User: How can a small protein grip a surface that mixes prolines, nonpolar side chains, exposed backbone and scattered charges? The target is a solute-binding protein family 3/N-terminal domain-containing protein from Gammaproteobacteria, and the design is a 79-residue minibinder.

Target: MLPSLRALLGASLFCVLSSAALAEEPPLRIASDVPFPPYEMLTADGEFTGFEVELVNAICERMQRRCEWQAQSFDGIIPGLLARKYDIIASSMLMTPARQQQVSFAKAYYFNPSVWVGPADRPLEVDEQADLSGKRIGVQRASVQDDYVTATHPEADIRRYTTVDTVAVDMQAGRLDLIFANLPQAQALLLDDAAYAIQGEPVRGPEAIFGKGTSAAFRKRDTALVEAFNRGLDEVMANGTYDEIMQRYFDYDIRPTE

Starting binder: EPPEVYFYKVPEELYENIRKQVEKWVKKFEEKHGVKIDVVWVYPRSKNRYMGILIDSKGPPYKAKLKLDKNGKLKIKES

Co-folded model of the target and the binder:
Amino acid sequence: MLPSLRALLGASLFCVLSSAALAEEPPLRIASDVPFPPYEMLTADGEFTGFEVELVNAICERMQRRCEWQAQSFDGIIPGLLARKYDIIASSMLMTPARQQQVSFAKAYYFNPSVWVGPADRPLEVDEQADLSGKRIGVQRASVQDDYVTATHPEADIRRYTTVDTVAVDMQAGRLDLIFANLPQAQALLLDDAAYAIQGEPVRGPEAIFGKGTSAAFRKRDTALVEAFNRGLDEVMANGTYDEIMQRYFDYDIRPTE
Amino acid sequence: EPPEVYFYKVPEELYENIRKQVEKWVKKFEEKHGVKIDVVWVYPRSKNRYMGILIDSKGPPYKAKLKLDKNGKLKIKES
């Protein structure tokens, strides 16, 4: 009786210690400003889903961490992180210099490139070495696209507009040979029309103009968490999981630059 | 049972028309693919053009392109 009871208590204590060790790893709390389709959305049951949600959950699996999502408006999302209301922001947050002063980011995990768009029936091979003298190029004034075209093709007739909508109107009126715009904007305004096509390759750099892209944000002191997240991201990108998730949400390449 | 249809930055006057046509199309989609779609998120691509993300709680999401003509008819294509 006593040896069997001590053995049962020892086994129970060992099982309790094992359970307590597992319980000492609380979930990572992730804040997101939902909805923002297709990146973060809700199911009928109010659960988080979308491209960024699936990607970050796959990263959490590689980290062997449970991750729990909560809604937070974007304007309060960094203050909430700094106040420790959650541990991670995953909310389509662009890695701007100003934000990098407040928080740490993981490596970029998606990037919307900029694209050259022109008439589909008169394709141009556009790259940084192309001579665009005499070409009328539309950009939004003071945008990263303006900065890029100004730096790489100062020989072009660069026409600067207040909005991308007005750039698209002039393209449609035949007053521009090319536009250079963010890919989602180009799709919204021109690329659904077969008369227009992307010319050359999508542009993702230099980083000094376009920034690093989008990623998850962390408190600056949480360096070990960022490193673990980056290792998980590397694994998800290397093992095909990233591409599988991306193809479910996008018909274009949203992968970050390396 | 039809899916819940949610809208992001779509004019509210279009909600009922888009919802009805999406529900009808999704029923055919479910029969074709042998799946159950619980939610569709509809968001703009451009004027009168939308993207639909079809969410299956037990499987992967699907996507479809939506085009609304001047008569209010919605053309829906898997993408």

Model: It has to cover nonpolar patches while giving buried polar groups a partner. All structures and binding outcomes here are computed, not measured.

User: What happens with the binder replacements Y8E and Y43L?

Model: The mutant is a poorer predicted binder. Tyr8, in the first strand, lies against target Pro35, Phe36 and Pro37, and Tyr43, in the second, against target Pro37 and Pro38. Aromatic rings suit prolines, and without these rings the mutant has no reliable placement. The starting design remains the running best.

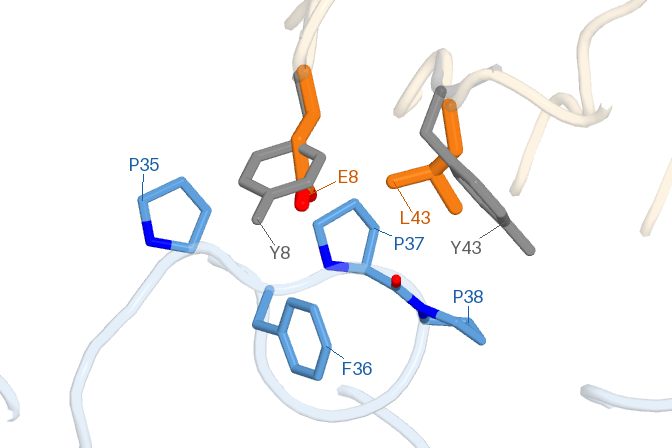
Y8E and Y43L laid onto the earlier pose by target Pro35 to Pro38, with old side chains gray, new ones orange and target residues blue. Only one of the repeated predictions is pictured each time, with dashes for its possible hydrogen bonds; only those that persist from model to model count as bonds in the text.

User: And V39I with I55M?

Model: They are predicted to impair binding and are dropped. Second-strand Val39 rests on target Thr43 and Ala44, while third-strand Ile55 grazes target Met41 to Thr43 and Thr49. Longer side chains might crowd this area, though the mutant's position is too uncertain to tell.

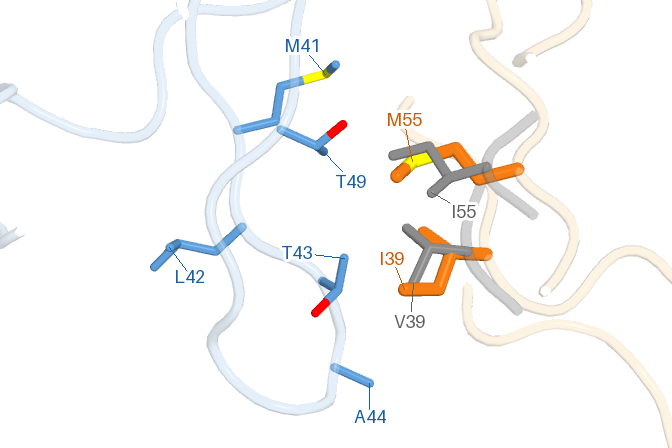
V39I and I55M near target Met41 to Ala44 and Thr49.

User: What about Y8L alone?

Model: It is a predicted loss, with no dependable pose, so Tyr8 stays. Leucine is hydrophobic but presumably cannot match a flat ring against target Pro35, Phe36 and Pro37.

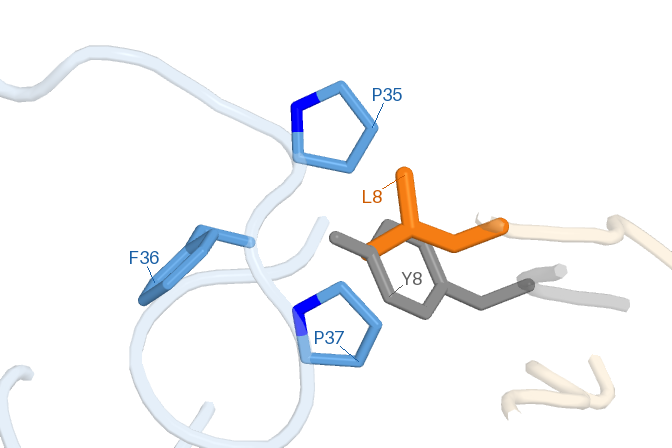
Y8L beside target Pro35, Phe36 and Pro37.

User: How do D38Y and W41H fare?

Model: This mutant is predicted to bind more weakly and is set aside. In the second strand, Asp38 only brushes target Ala44, but Trp41 covers target Pro35, Met41 and Leu42 and hydrogen-bonds to the Leu42 backbone. Histidine's smaller ring may cover less, although the pose is unresolved and either replacement could be responsible.

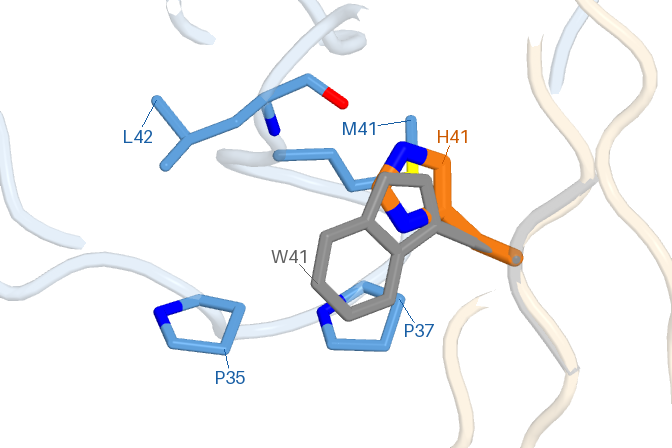
W41H laid onto the earlier pose by target Pro35, Pro37, Met41 and Leu42.

User: What do Y43W and R49N do?

Model: Predicted binding is about the same, so neither is kept. Tryptophan covers target Pro37 and Pro38 as tyrosine does, suggesting that either ring serves. Third-strand position 49 trades a glancing contact with target Asp192 for one with target Ala188.

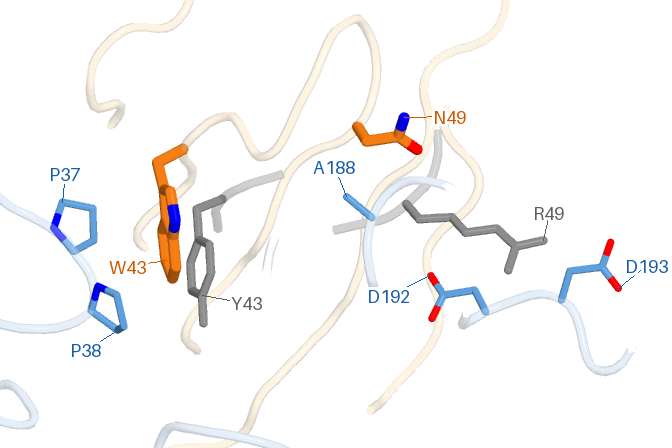
Y43W and R49N near target Pro37, Pro38, Ala188 and Asp192.

User: And R45E?

Model: The mutant is a poorer predicted binder and is discarded. Second-strand Arg45 forms a salt bridge with target Asp192. Glutamate would probably repel that aspartate, and no trustworthy pose emerges.

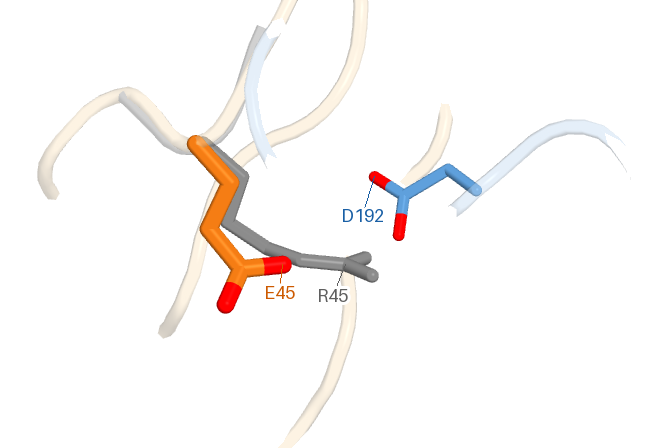
R45E laid onto the earlier pose by target Asp192.

User: What about Y8M with R45K?

Model: The pair is a predicted loss and is not kept. Lysine retains the charge facing target Asp192, while methionine removes the ring from target Pro35 to Pro37. The missing ring is a plausible cause, but the pose is uncertain and lysine may contribute.

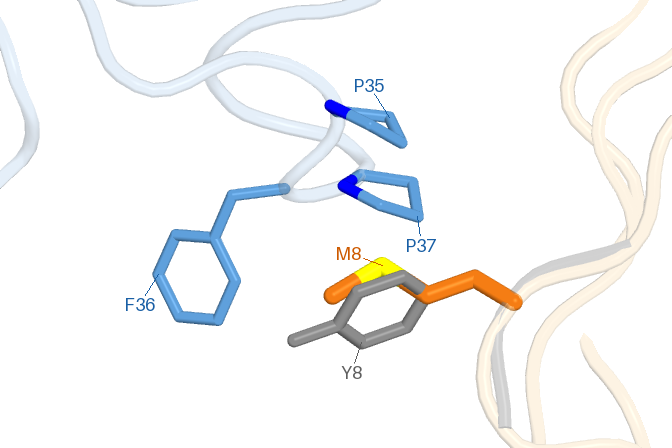
Y8M laid onto the earlier pose by target Pro35, Phe36 and Pro37.

User: How does K63R fare?

Model: It is predicted to improve binding and becomes the running best. Fourth-strand Lys63 hydrogen-bonds to the target's Gln247 backbone and lies along Tyr249, Phe250 and Asp251. Arginine keeps all this and adds packing and a backbone hydrogen bond at target Arg248, probably because its broad guanidinium group offers more donors.

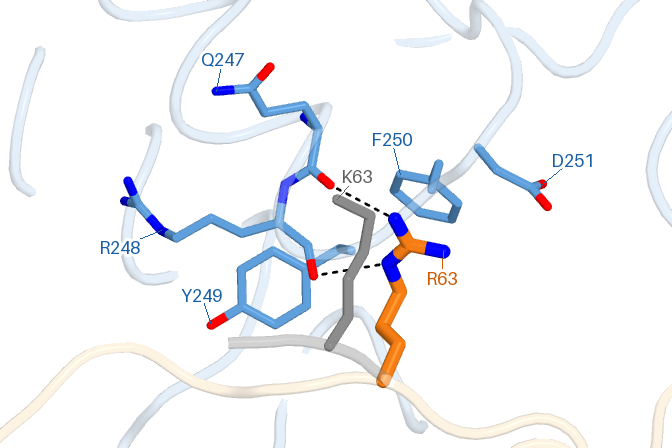
K63R beside target Gln247 to Asp251.

User: And W25F with V39A?

Model: The mutant is predicted to bind more tightly, and both are carried forward. Position 25, in the first helix, has no lasting target contact with either ring. Ala39 merely skims target Ala44, where valine rests against it and Thr43. The contacts do not explain the result.

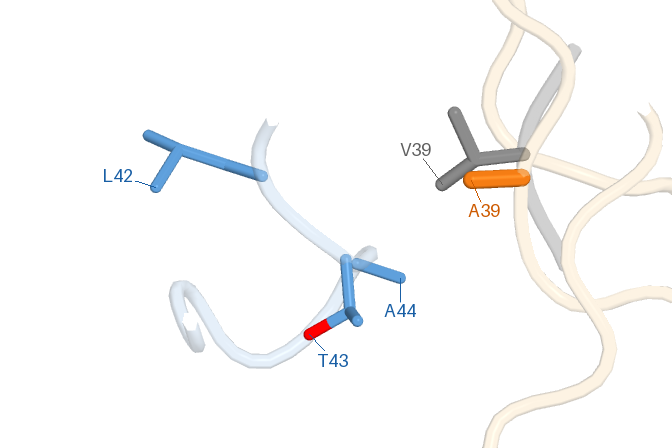
V39A beside target Leu42, Thr43 and Ala44.

User: What does P60E do?

Model: It brings a predicted gain and joins the running best. Fourth-strand Pro60 hardly reaches target Arg248, whereas glutamate forms a salt bridge with it. That pairing seems to outweigh the loss of binder Arg63's hydrogen bond to the Arg248 backbone.

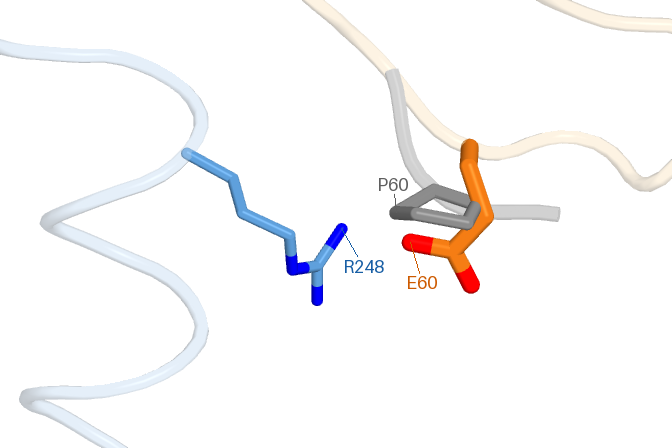
P60E beside target Arg248.

User: What about R49H?

Model: Predicted binding hardly moves, and the running best stands. Histidine keeps the hydrogen bond that arginine now makes to the target's Ala188 backbone and adds packing there. Binder Arg45 swaps its bridge to target Asp192 for a bond to the Pro184 backbone, and binder Lys47's backbone bonds to target Asp165. These changes may cancel.

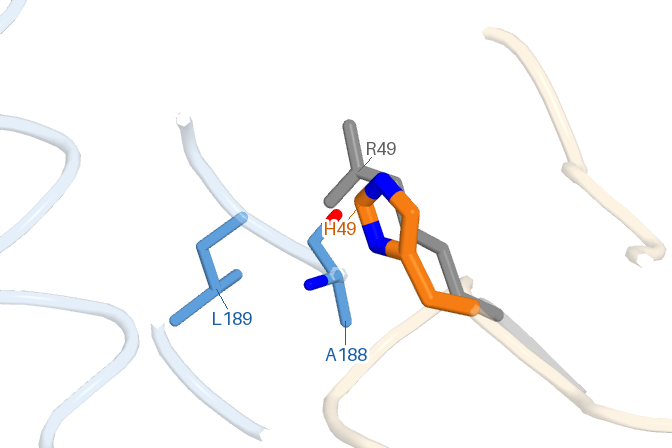
R49H beside target Ala188 and Leu189.

User: And R45S with E60K?

Model: Together they are predicted to impair binding, so neither stays. Serine gives up the bridge to target Asp192 and most contact with Ala188, and binder Ser46 leaves target Leu189. Lys60 still touches target Arg248, but like charges replace a salt bridge. Either site could account for the result.

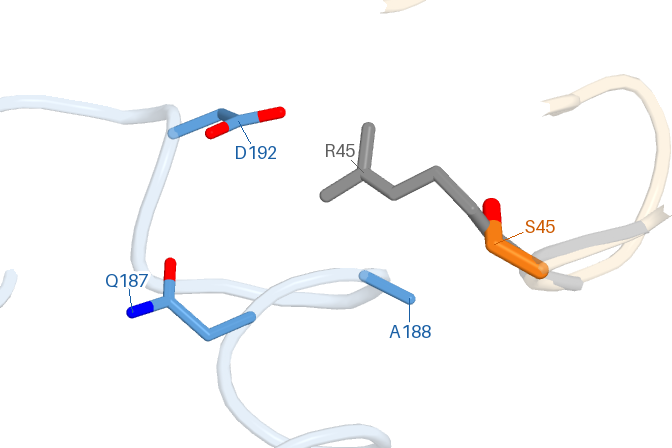
R45S near target Gln187, Ala188 and Asp192.

User: How do Y6R and R63S fare?

Model: They cause a large predicted loss and are dropped. First-strand Arg6 hydrogen-bonds to the target backbone at Leu42 and Thr43, which tyrosine only skirts. Ser63 bonds to the target backbone at Arg248 and Tyr249 but loses the Gln247 bond and arginine's packing from Arg248 to Asp251. New hydrogen bonds apparently do not make up for that coverage.

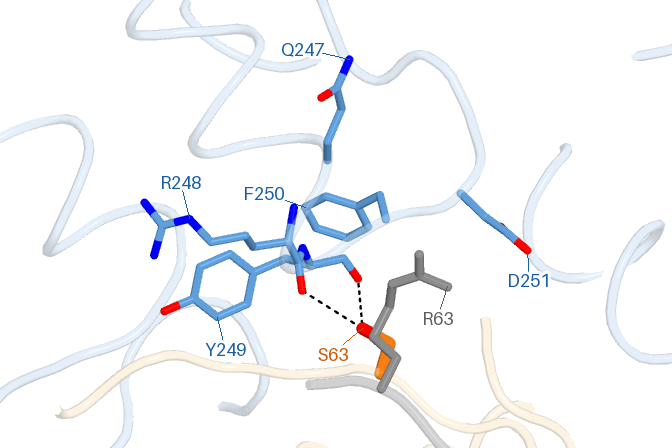
R63S beside target Gln247 to Asp251.

User: What happens with R45I and S46V?

Model: This mutant is a better predicted binder and becomes the running best. Ile45 forgoes the bridge to target Asp192 and extends its packing from Ala188 to Pro184 and Gln185. Val46 adds target Gln185 to serine's Leu189 contact, and binder Arg49 settles against target Ala188. Nonpolar coverage of this target helix seems able to replace the charge pair, though the credit cannot be divided.

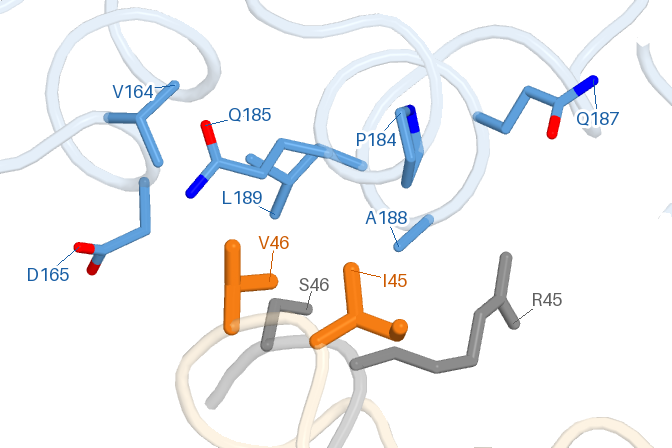
R45I and S46V near target Pro184, Gln185, Ala188 and Leu189.

User: And D38T with R63N?

Model: Binding is predicted to be weaker, so both are left behind. Position 38 only brushes target Ala44 either way. Asn63 bonds to the target backbone at Arg248 and Tyr249 instead of Gln247, and keeps the Tyr249 packing but loses Phe250 and Asp251. It is probably too short.

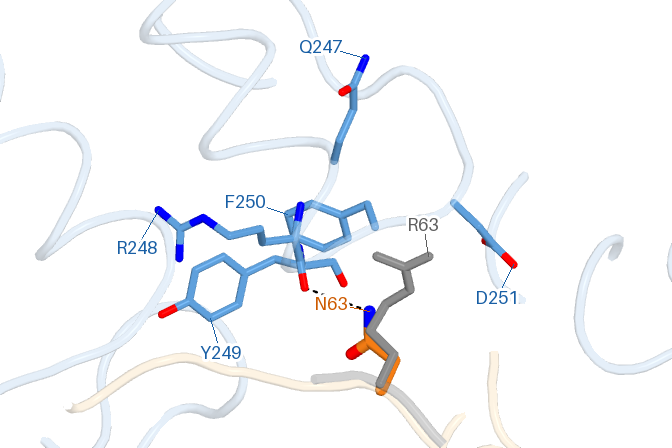
R63N beside target Gln247 to Asp251.

User: What about R63M with G72K?

Model: The mutant is a far poorer predicted binder and is discarded. Methionine touches only target Tyr249 and loses the Gln247 backbone bond, suggesting that length without donors is insufficient. Fifth-strand position 72 stays clear of the target, although losing glycine could disturb the binder's fold.

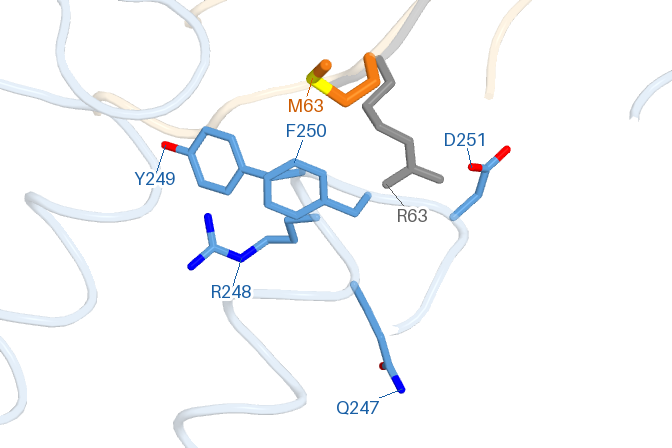
R63M beside target Gln247 to Asp251.

User: How do E4L and R49H fare together?

Model: They give a predicted gain and enter the running best. First-strand Leu4 rests on target Ala44, a nonpolar partner that glutamate scarcely reaches. His49 stays against target Ala188 but loses arginine's backbone bond. R49H alone changes little in an earlier design, which points to leucine, though the surroundings now differ.

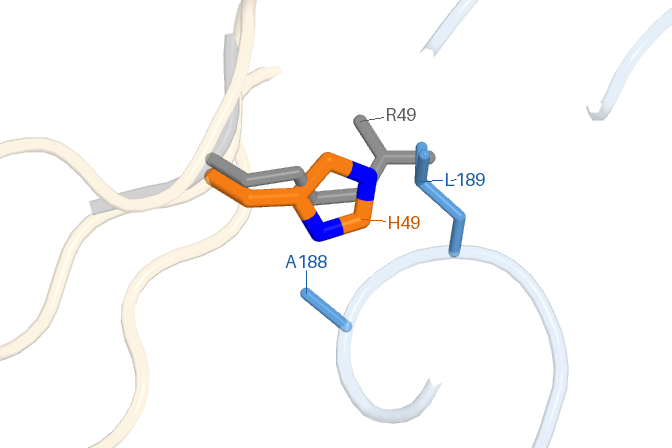
R49H beside target Ala188 and Leu189.

User: And I55F?

Model: It is predicted to impair binding, and Ile55 stays. Phenylalanine presses on target Met41 and Thr49, which isoleucine only grazes. However, binder Ala39 loses target Ala44, binder Trp41 loses target Pro37, and binder Ile53 loses target Met41. The ring may wedge its neighbours away.

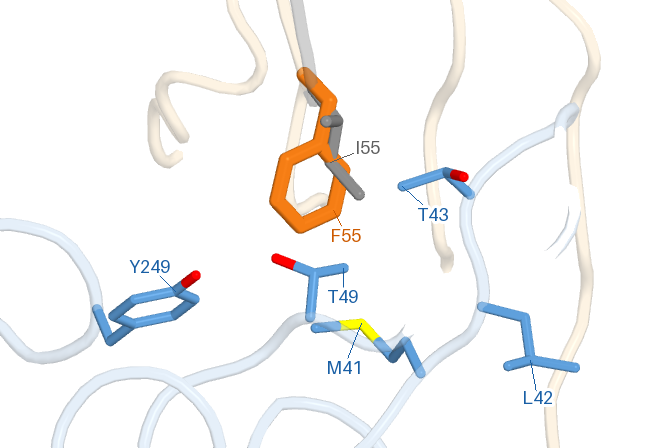
I55F near target Met41, Leu42, Thr43, Thr49 and Tyr249.

User: Which design is best overall?

Model: The one carrying E4L, W25F, V39A, R45I, S46V, R49H, P60E and K63R. It is predicted to bind far more tightly than the start, with a confidently modelled interface.

Final binder: EPPLVYFYKVPEELYENIRKQVEKFVKKFEEKHGVKIDAVWVYPIVKNHYMGILIDSKGEPYRAKLKLDKNGKLKIKES

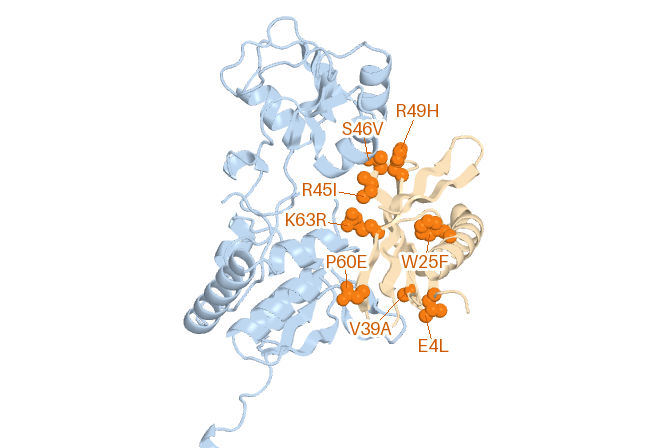
The final complex, with the target pale blue, the binder pale orange and side chains that differ from the start as orange spheres.

User: What does this target want from a binder?

Model: The predictions favor aromatic rings at binder positions 8, 41 and 43 over target Pro35 to Pro38, with Trp41 also bonding to the target's Leu42 backbone and Ile53 filling in beside target Pro38 and Met41. They favor nonpolar Leu4 and Ala39 against target Ala44, and branched Ile45 and Val46 on the target helix from Pro184 to Leu189.

Around target Gln247 to Asp251, they favor acidic Glu60 facing Arg248, Pro61 against Tyr249, and Arg63 for both reach and hydrogen bonding. Binder Lys65 pairs with target Asp192 and Asp251.

They disfavor losing the ring at binder position 8, an acid at 45, extra bulk at 55, and short or purely nonpolar side chains at 63, although the evidence for that last point comes from paired replacements.